Side-chain changes in a nanobody designed against a Frateuria DUF3887 protein

The binder covered a surface of the DUF3887 domain-containing protein from Frateuria where helices met a sheet. The helices offered hydrophobic side chains and a run of acidic ones, while the C-terminal strand exposed backbone for hydrogen bonding. Every structure and outcome described here was predicted by computation, and none was measured.

Target sequence: MRTSTLLALSLACIASGPGHASALGDQCLALAPKFTEAFVSGDYAGAHRELDGFARAMASPESLKSDWADMNREFGAYVSHGKPVVFQDDGRDAFIRTPMTFARRTVTVQVVCSRDTHGRIGSLAFL

Starting nanobody sequence: QVQLVESGGGLVQPGRSLRLSCAASGYILYAIFRAWYRQAPGKQRELVASINKDGKTIYADSVKGRFTISRDNGKNTVYLQMNSLKPEDTAVYYCNVSGSPYWGQGTQVTVSS

This is the structural model for those sequences.
């Protein structure tokens, strides 16, 4: 009997199926580093531009700048970030996670892209 | 791992009020927003209300003026005050942090005479 990797991915929901991530997941995987690299480099307008209309309404370039400053104060200075990975992709929402290292702790940056927002970044969290 | 627990739902008559609570366990360092969603039978989950770190709120048109989202700054808890409830508000209500996939079981709200 075959391992459950293919069967589990094809039975209920395929977050990472045998054919790779969905088109939504591929698009989100490309957008995540654009956001992250703009954000960490102080290009808050560029980071903001990658958000969908709802997320842009909930955050501004100014609020992103303020949040970044708060993070550097609380976690220590930014050091680096790693490569993005698809955490979950069900074809409706794709979750991309990027490890990020600050001087006093490591966190995970998560962005979510949705089919309903044409694959743009609809949410952002640091975990 | 973040876990979300909704509470405060129930069966109420039209025109009454309910207050929903969303407790998050686990560690969320920052989220661009937290939100309440609802899903009626046979319909897709829809955004009801959202709030960001700075207290800015956005509401669905169908609930503006009746519902108020708020948060407890000292705790990982978000609230939804629902006033002037209508039968059309009947749904399972879910809270979510920006960056779902963390959905709770939800809390049923039923508005019926």
């Amino acid at each position: 009997m075959r391992t459950s990797t293919l069967l589990a991915l094809s039975l209920a929901c395929i977050a990472s199926g045998p054919g790779h991530a969905s088109a939504l997941g591929d698009q989100c995987l490309a957008l995540a580093p654009k956001f992250t690299e703009a954000f960490v480099s102080g290009d808050y307008a560029g980071a903001h531009r990658e958000l969908d209309g709802f997320a842009r309404a909930m955050a501004s370039p100014e609020s992103l700048k303020s949040d970044w400053a708060d993070m550097n104060r609380e976690f220590g200075a930014y050091v680096s970030h790693g490569k993005p990975v698809v955490f979950q992709d069900d074809g409706r929402d794709a979750f991309i996670r990027t490890p990020m290292t600050f001087a006093r702790r490591t966190v995970t940056v998560q962005v979510v892209c949705s089919r309903d927002t044409h694959g743009r970044i609809g949410s952002l969290a640091f975990l | 791992q973040v876990q979300l627990v909704e509470s405060g739902g129930g069966l109420v008559q039209p025109g009454r009020s309910l207050r929903l609570s969303c407790a998050a366990s686990g560690y969320i360092l920052y989220a661009i927003f937290r939100a309440w969603y609802r899903q009626a039978p046979g319909k897709q989950r829809e955004l009801v209300a959202s709030i960001n770190k700075d207290g800015k709120t956005i509401y669905a048109d169908s609930v503006k003026g009746r519902f108020t989202i708020s948060r407890d700054n000292g705790k990982n808890t978000v609230y939804l005050q629902m006033n002037s409830l209508k039968p059309e508000d009947t749904a399972v209500y879910y809270c979510n942090v920006s960056g779902s996939p963390y959905w709770g079981q939800g809390t049923q709200v039923t508005v019926s005479s």

Residues were numbered sequentially along each chain, without an antibody numbering scheme. All changes were in the binder, and each candidate was built from and compared with the incumbent, the best design up to that point.

The first candidate combined Tyr30Lys in CDR1 with Asn52Val in CDR2. Tyr30 had contacted the target's Asp67, Met71 and Phe126, and Asn52 had hydrogen-bonded to the backbone of target Met58. The modelled interface deteriorated sharply. No reliable binding arrangement emerged, and the two changes could not be judged separately.

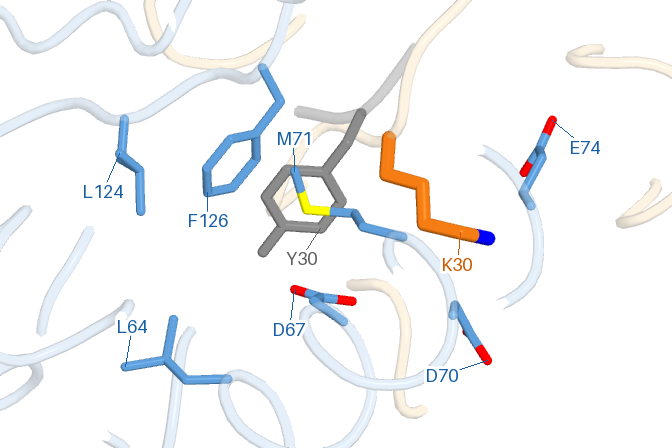
Tyr30Lys near target Asp67, Met71 and Phe126, with the old side chain gray, the new one orange and target residues blue. In every panel, a dashed line is a polar contact in that particular model; the text goes by what most predictions agree on, which may be fewer bonds.

Phe33Tyr added a hydroxyl to a CDR1 ring that lay against the target's Phe54, Met58 and Ser123. The modelled interface was essentially unchanged. Tyrosine kept the two hydrophobic partners but lost Ser123, as did binder Ile32, and the starting design remained the incumbent.

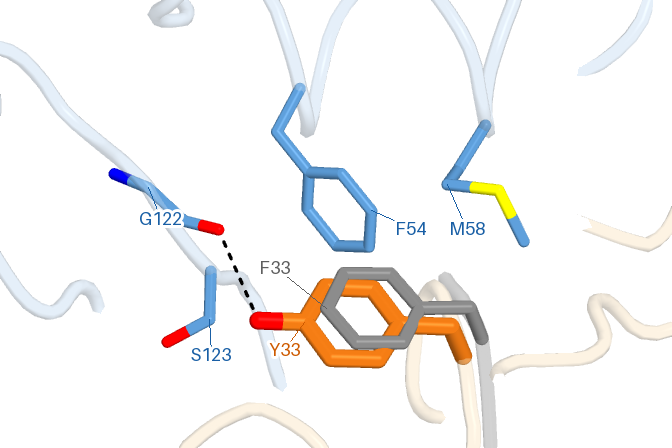
Phe33Tyr beside target Phe54, Met58 and Ser123.

Tyr27Gln and Ile32Ala came next, both in CDR1. Tyr27 had only grazed the target's Arg105 and Leu127, whereas Ile32 had contacted Ala59, Ser123 and Leu124, sharing a backbone hydrogen bond with the last. The modelled interface deteriorated. Gln27 stayed peripheral and Ala32 scarcely reached target Leu124, making lost hydrophobic bulk at 32 the likelier cause.

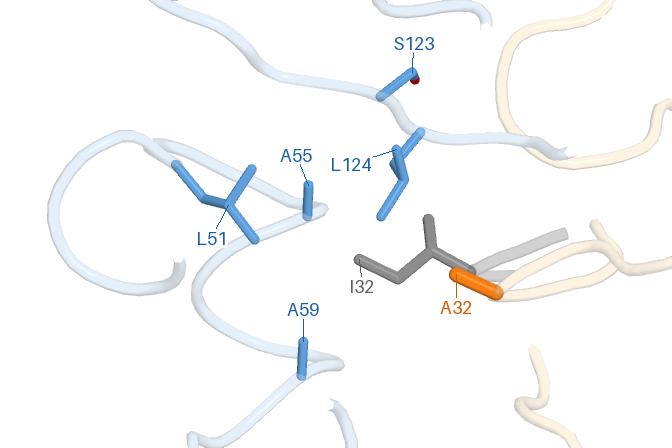
Ile32Ala near target Ala59, Ser123 and Leu124.

Leu29Tyr in CDR1 was paired with Ser100Thr in CDR3. Leu29 had rested against the target's Phe75, Arg105, Val107 and Leu127, while Ser100 had brushed Phe95 and Gln110. The modelled interface improved, and both changes entered the incumbent. Tyr29 kept the leucine's partners, added packing with target Phe126 and hydrogen-bonded to Arg105, although binder Ile32 and Ser98 lost hydrogen bonds to target Leu124. Thr100 made only light contact, so the larger ring at 29 plausibly mattered more.

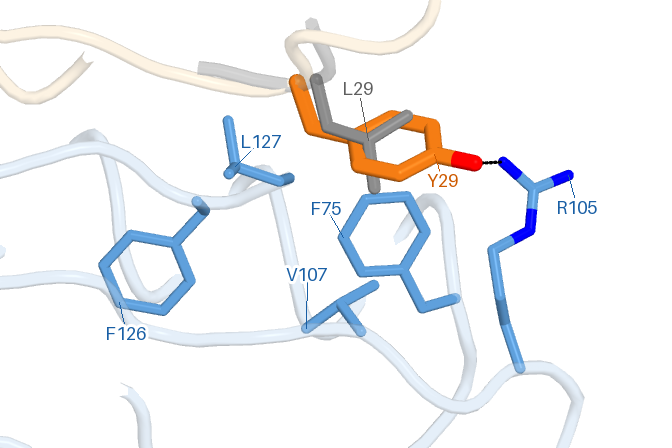
Leu29Tyr among target Phe75, Arg105, Val107, Phe126 and Leu127.

Phe33Leu replaced the ring on the target's Phe54, Met58 and Ser123, and Asp54Asn altered a CDR2 residue just within reach of target Ser63. A large deterioration of the modelled interface followed. Asn54 remained marginal and Leu33 still met target Phe54 and Met58, but several neighbouring CDR1 contacts disappeared. The ring may have helped support the loop.

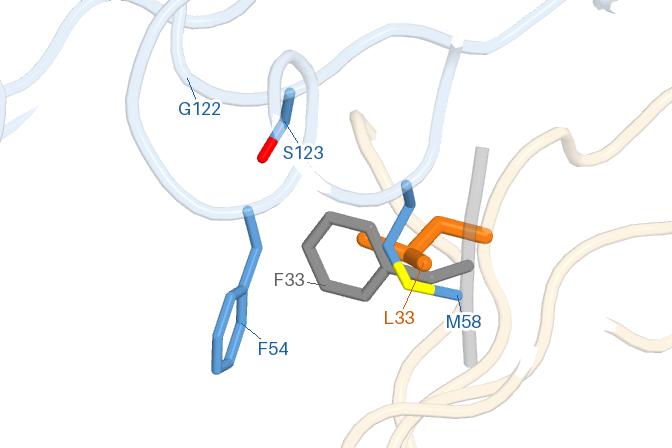
Phe33Leu beside target Phe54, Met58 and Ser123.

Phe33Val, made alone, put a smaller, branched side chain against the same target residues. The modelled interface again deteriorated greatly. Valine still reached target Phe54 and Met58, but binder Ile32 lost target Met58 and binder Gly99 lost its hydrogen bond to target Ser123. Hydrophobic character alone seemed insufficient at 33.

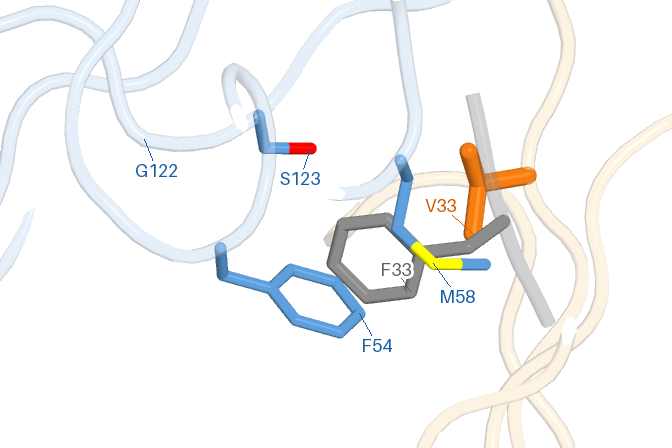
Phe33Val beside target Phe54, Met58 and Ser123.

Tyr27His and Asp54Thr altered residues that had skimmed the target's Leu127 and Ser63, respectively. The modelled interface held about level, and the incumbent stayed. His27 kept the faint contact and Thr54 made no consistent one, suggesting that neither position contributed much in this design.

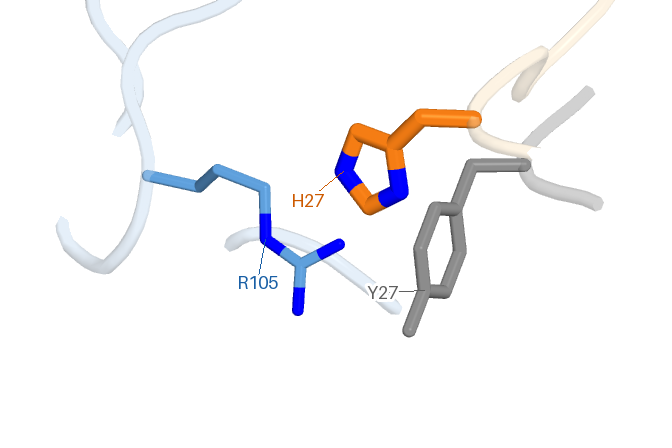
Tyr27His near target Arg105.

Gly99Ile and Pro101Thr both lay in CDR3, where the Gly99 backbone had hydrogen-bonded to the target's Gln110 and Ser123 and Pro101 had rested on Phe95. The modelled interface deteriorated markedly. Both hydrogen bonds vanished, and Thr101 kept only a trace of the proline's contact. Glycine's small size and proline's rigidity may have let the loop approach the sheet closely.

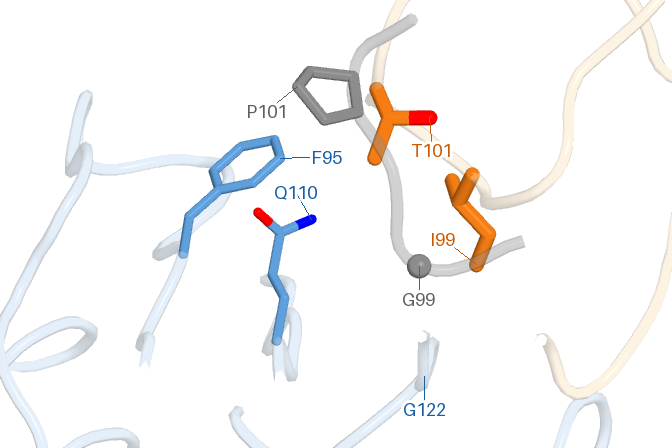
Gly99Ile and Pro101Thr near target Phe95, Gln110 and Gly122, with the old binder laid onto the new pose.

Asn52Asp and Thr100Gln changed the residue bonded to the backbone of target Met58 and one loosely touching the target's sheet. The modelled interface deteriorated substantially. Gln100 gained hydrogen bonds to target Gln110 and Ser123, but Asp52 lost the Met58 bond and binder Tyr30 lost target Asp67. Aspartate lacks asparagine's side-chain hydrogen-bond donor, which may have outweighed the new bonds.

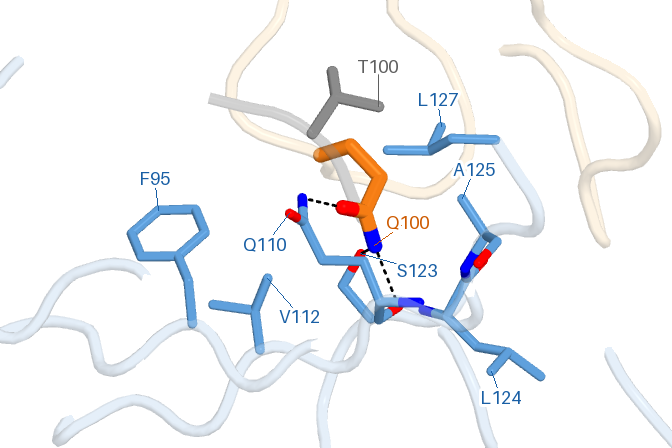
Thr100Gln near target Gln110, Ser123 and Ala125.

Phe33Tyr was then made in the incumbent carrying Tyr29 and Thr100, where Phe33 still touched the target's Phe54, Met58 and Ser123. This time the modelled interface improved, and the change was kept. Tyr33 held target Phe54 and Met58, while a hydrogen bond to target Ser123 passed from binder Gly99 to Ser98. These contacts did not clearly explain why the same change fared differently here.

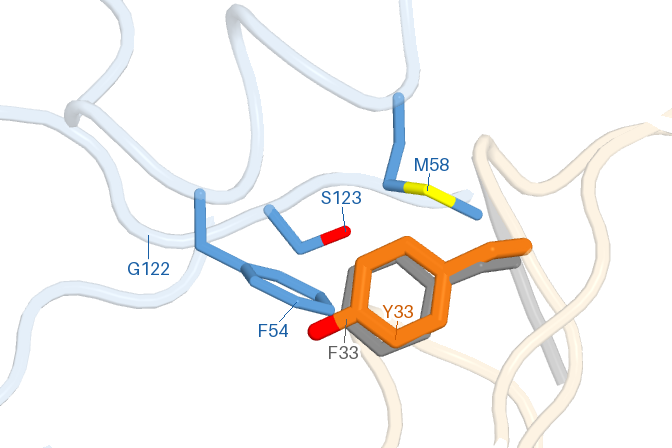
Phe33Tyr beside target Phe54, Met58, Gly122 and Ser123.

Ile32Asn and Pro101Phe replaced residues lying against the target's Met58, Ala59 and Leu124 and against its Phe95, respectively. The modelled interface deteriorated steeply. Phe101 extended to target Phe87 and Gln88, but Asn32 shifted to target Ala125 and Phe126, and binder Tyr29 lost target Arg105 and Val107. A polar amide probably suited the isoleucine's hydrophobic site poorly, though the bulkier 101 could also have displaced the binder.

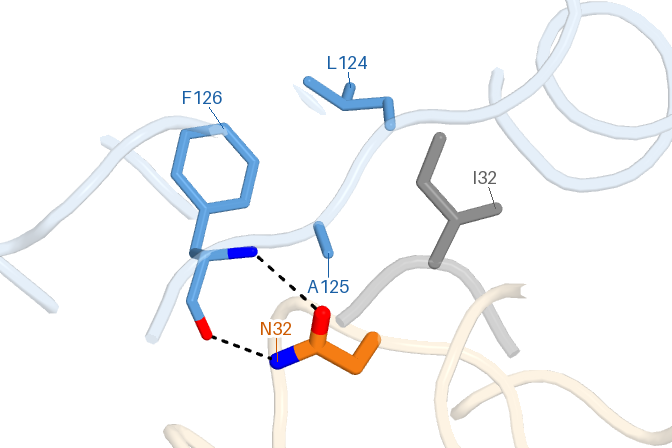
Ile32Asn near target Leu124, Ala125 and Phe126, with the old binder laid onto the new pose.

Asn52Tyr alone replaced the amide that touched target Met58 and bonded to its backbone. The deterioration of the modelled interface was large, and the binder could no longer be placed with confidence. Together with the valine and aspartate candidates, this suggested a need for a compact hydrogen-bond donor at 52.

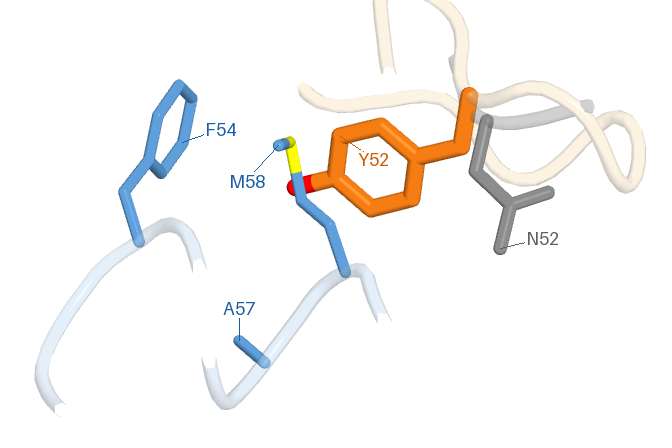
Asn52Tyr near target Phe54, Ala57 and Met58.

Tyr27Trp enlarged a ring that had grazed target Leu127, and Lys56Asn shortened a CDR2 side chain bonded to the backbone of target Ala57. The modelled interface deteriorated considerably. Trp27 stayed at the rim, Asn56 lost the bond, and binder Ser98 lost its bond to target Ser123. Lysine's reach was plausibly the greater loss, although it was not tested alone.

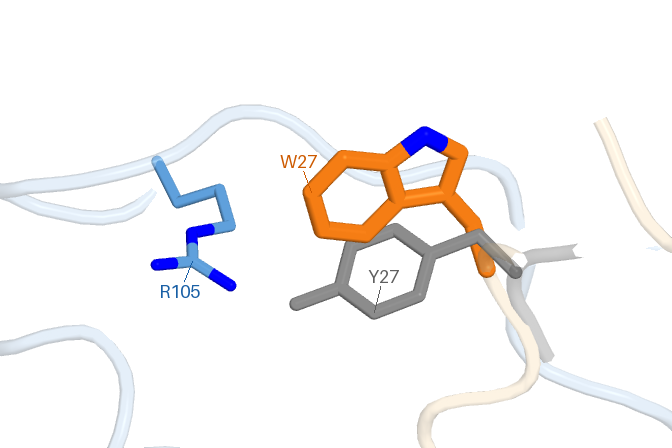
Tyr27Trp near target Arg105.

Tyr30Arg was combined with Tyr102Asp in CDR3. Tyr30 had lain against the target's Asp67, Met71 and Phe126, and Tyr102 had hydrogen-bonded to target Arg97. The modelled interface improved, and this became the incumbent. Arg30 formed salt bridges with target Asp67, Asp70 and Glu74 while keeping the backbone bond to Phe126. Binder Tyr29 exchanged target Arg105 and Val107 for Met71 and Glu74, and Asp102 made no lasting contact. Charge complementarity at 30 was the likely benefit; the earlier lysine there was inconclusive because it had accompanied the loss of binder Asn52.

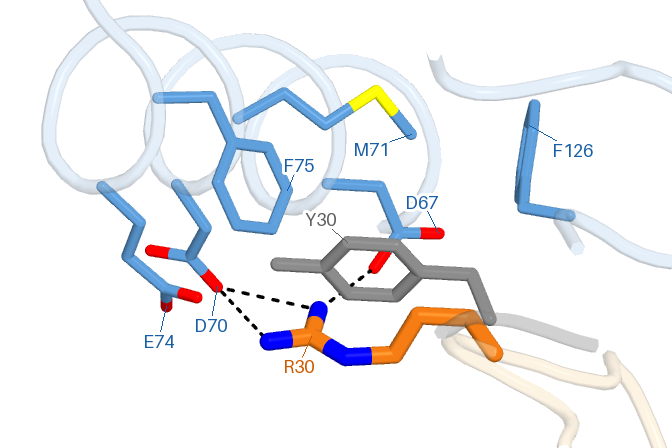
Tyr30Arg beside target Asp67, Asp70, Glu74 and Phe126.

Tyr27Arg was paired with Ser50Thr in CDR2. Tyr27 by then hydrogen-bonded to target Arg105 and touched Leu127, while Ser50 lightly met target Phe54 and Met58. The modelled interface showed no clear change, so neither was kept. Arg27 bonded to the backbone of target Thr106, Thr50 settled against target Phe54, and binder Tyr29 returned from target Glu74 to Arg105, apparently an even trade.

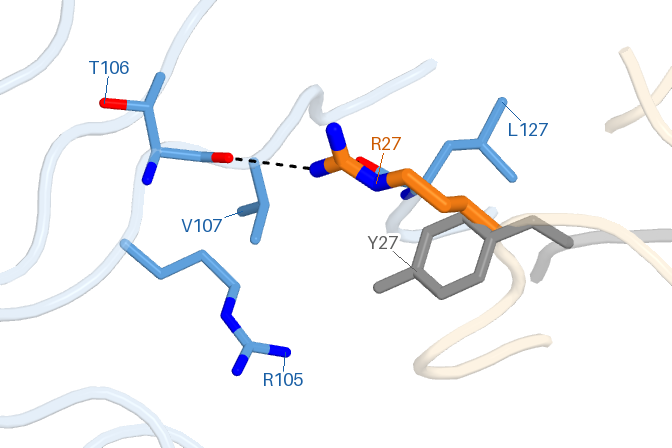
Tyr27Arg near target Arg105, Thr106 and Leu127.

Pro101Leu changed only the residue resting on the target's Gln88 and Phe95. The modelled interface deteriorated. Leucine kept both partners and added target Phe87, so local contacts did not explain the result. Proline may have served mainly to shape CDR3, consistent with the threonine and phenylalanine candidates.

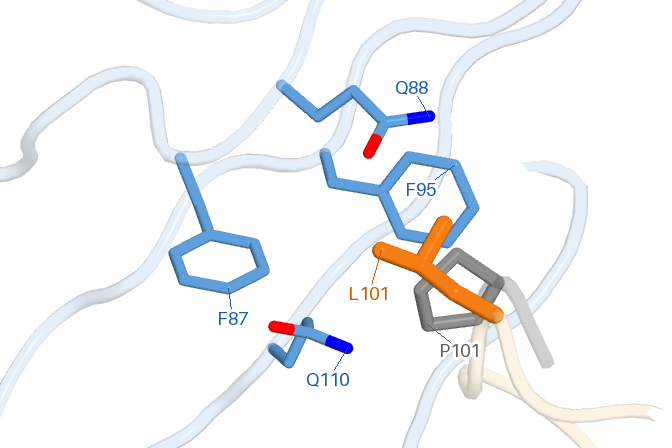
Pro101Leu near target Phe87, Gln88 and Phe95.

Ile32Pro and Ser50Gln altered the residue contacting the target's Ala55, Ala59 and Leu124 and the small one near its Phe54 and Met58. The modelled interface deteriorated severely, leaving no dependable placement of the binder. Proline might have distorted CDR1, or glutamine might have crowded the hydrophobic patch.

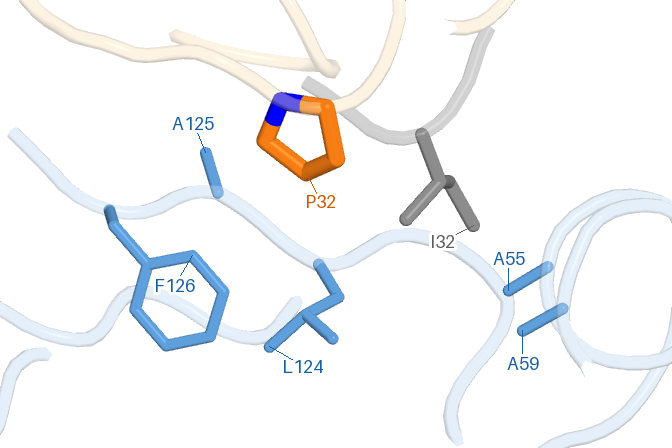
Ile32Pro near target Ala55, Ala59 and Leu124.

Tyr29Thr came with Gly99Glu. Tyr29 had engaged the target's Met71, Glu74, Phe75 and Phe126, and the Gly99 backbone had bonded to target Gln110 and Ser123. The modelled interface deteriorated heavily. Thr29 touched only target Phe126 and Leu127, and Glu99, like the earlier isoleucine, lost both hydrogen bonds. Either loss could have been responsible.

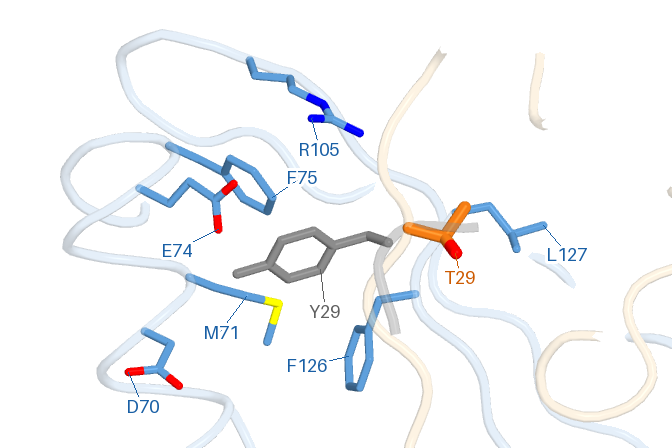
Tyr29Thr near target Met71, Glu74, Phe75 and Phe126.

The best design overall carried Leu29Tyr, Tyr30Arg, Phe33Tyr, Ser100Thr and Tyr102Asp. Its modelled interface was confidently predicted and greatly improved over the start.

Final nanobody sequence: QVQLVESGGGLVQPGRSLRLSCAASGYIYRAIYRAWYRQAPGKQRELVASINKDGKTIYADSVKGRFTISRDNGKNTVYLQMNSLKPEDTAVYYCNVSGTPDWGQGTQVTVSS

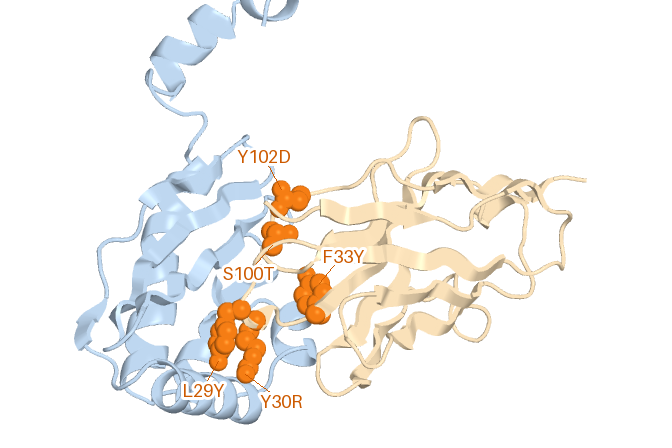
The final complex, with the target pale blue, the binder pale orange and side chains differing from the start as orange spheres.

The predictions favored a binder anchored by CDR1, with backbone hydrogen bonds from positions 29 and 30 to target Phe126. They favored tyrosine at 29 near target Phe75, arginine at 30 facing the target's Asp67, Asp70 and Glu74, isoleucine at 32 against target Leu124, and an aromatic ring at 33 over target Phe54 and Met58, which binder Leu47 and Ile58 helped cover. In CDR2 they favored Asn52 and probably Lys56 as donors to the target backbone, and the final model also paired binder Lys53 with target Asp67. In CDR3 they favored Gly99 and Pro101 against the sheet. Binder position 27 accepted histidine or arginine. The predictions argued against aliphatic residues at 33, small or polar ones at 32, side chains at 99, and replacing Asn52 or Pro101, even when new contacts appeared. Only the preferences at 33, 52 and 101 were supported by single changes; the rest were inferred from pairs or from modelled contacts.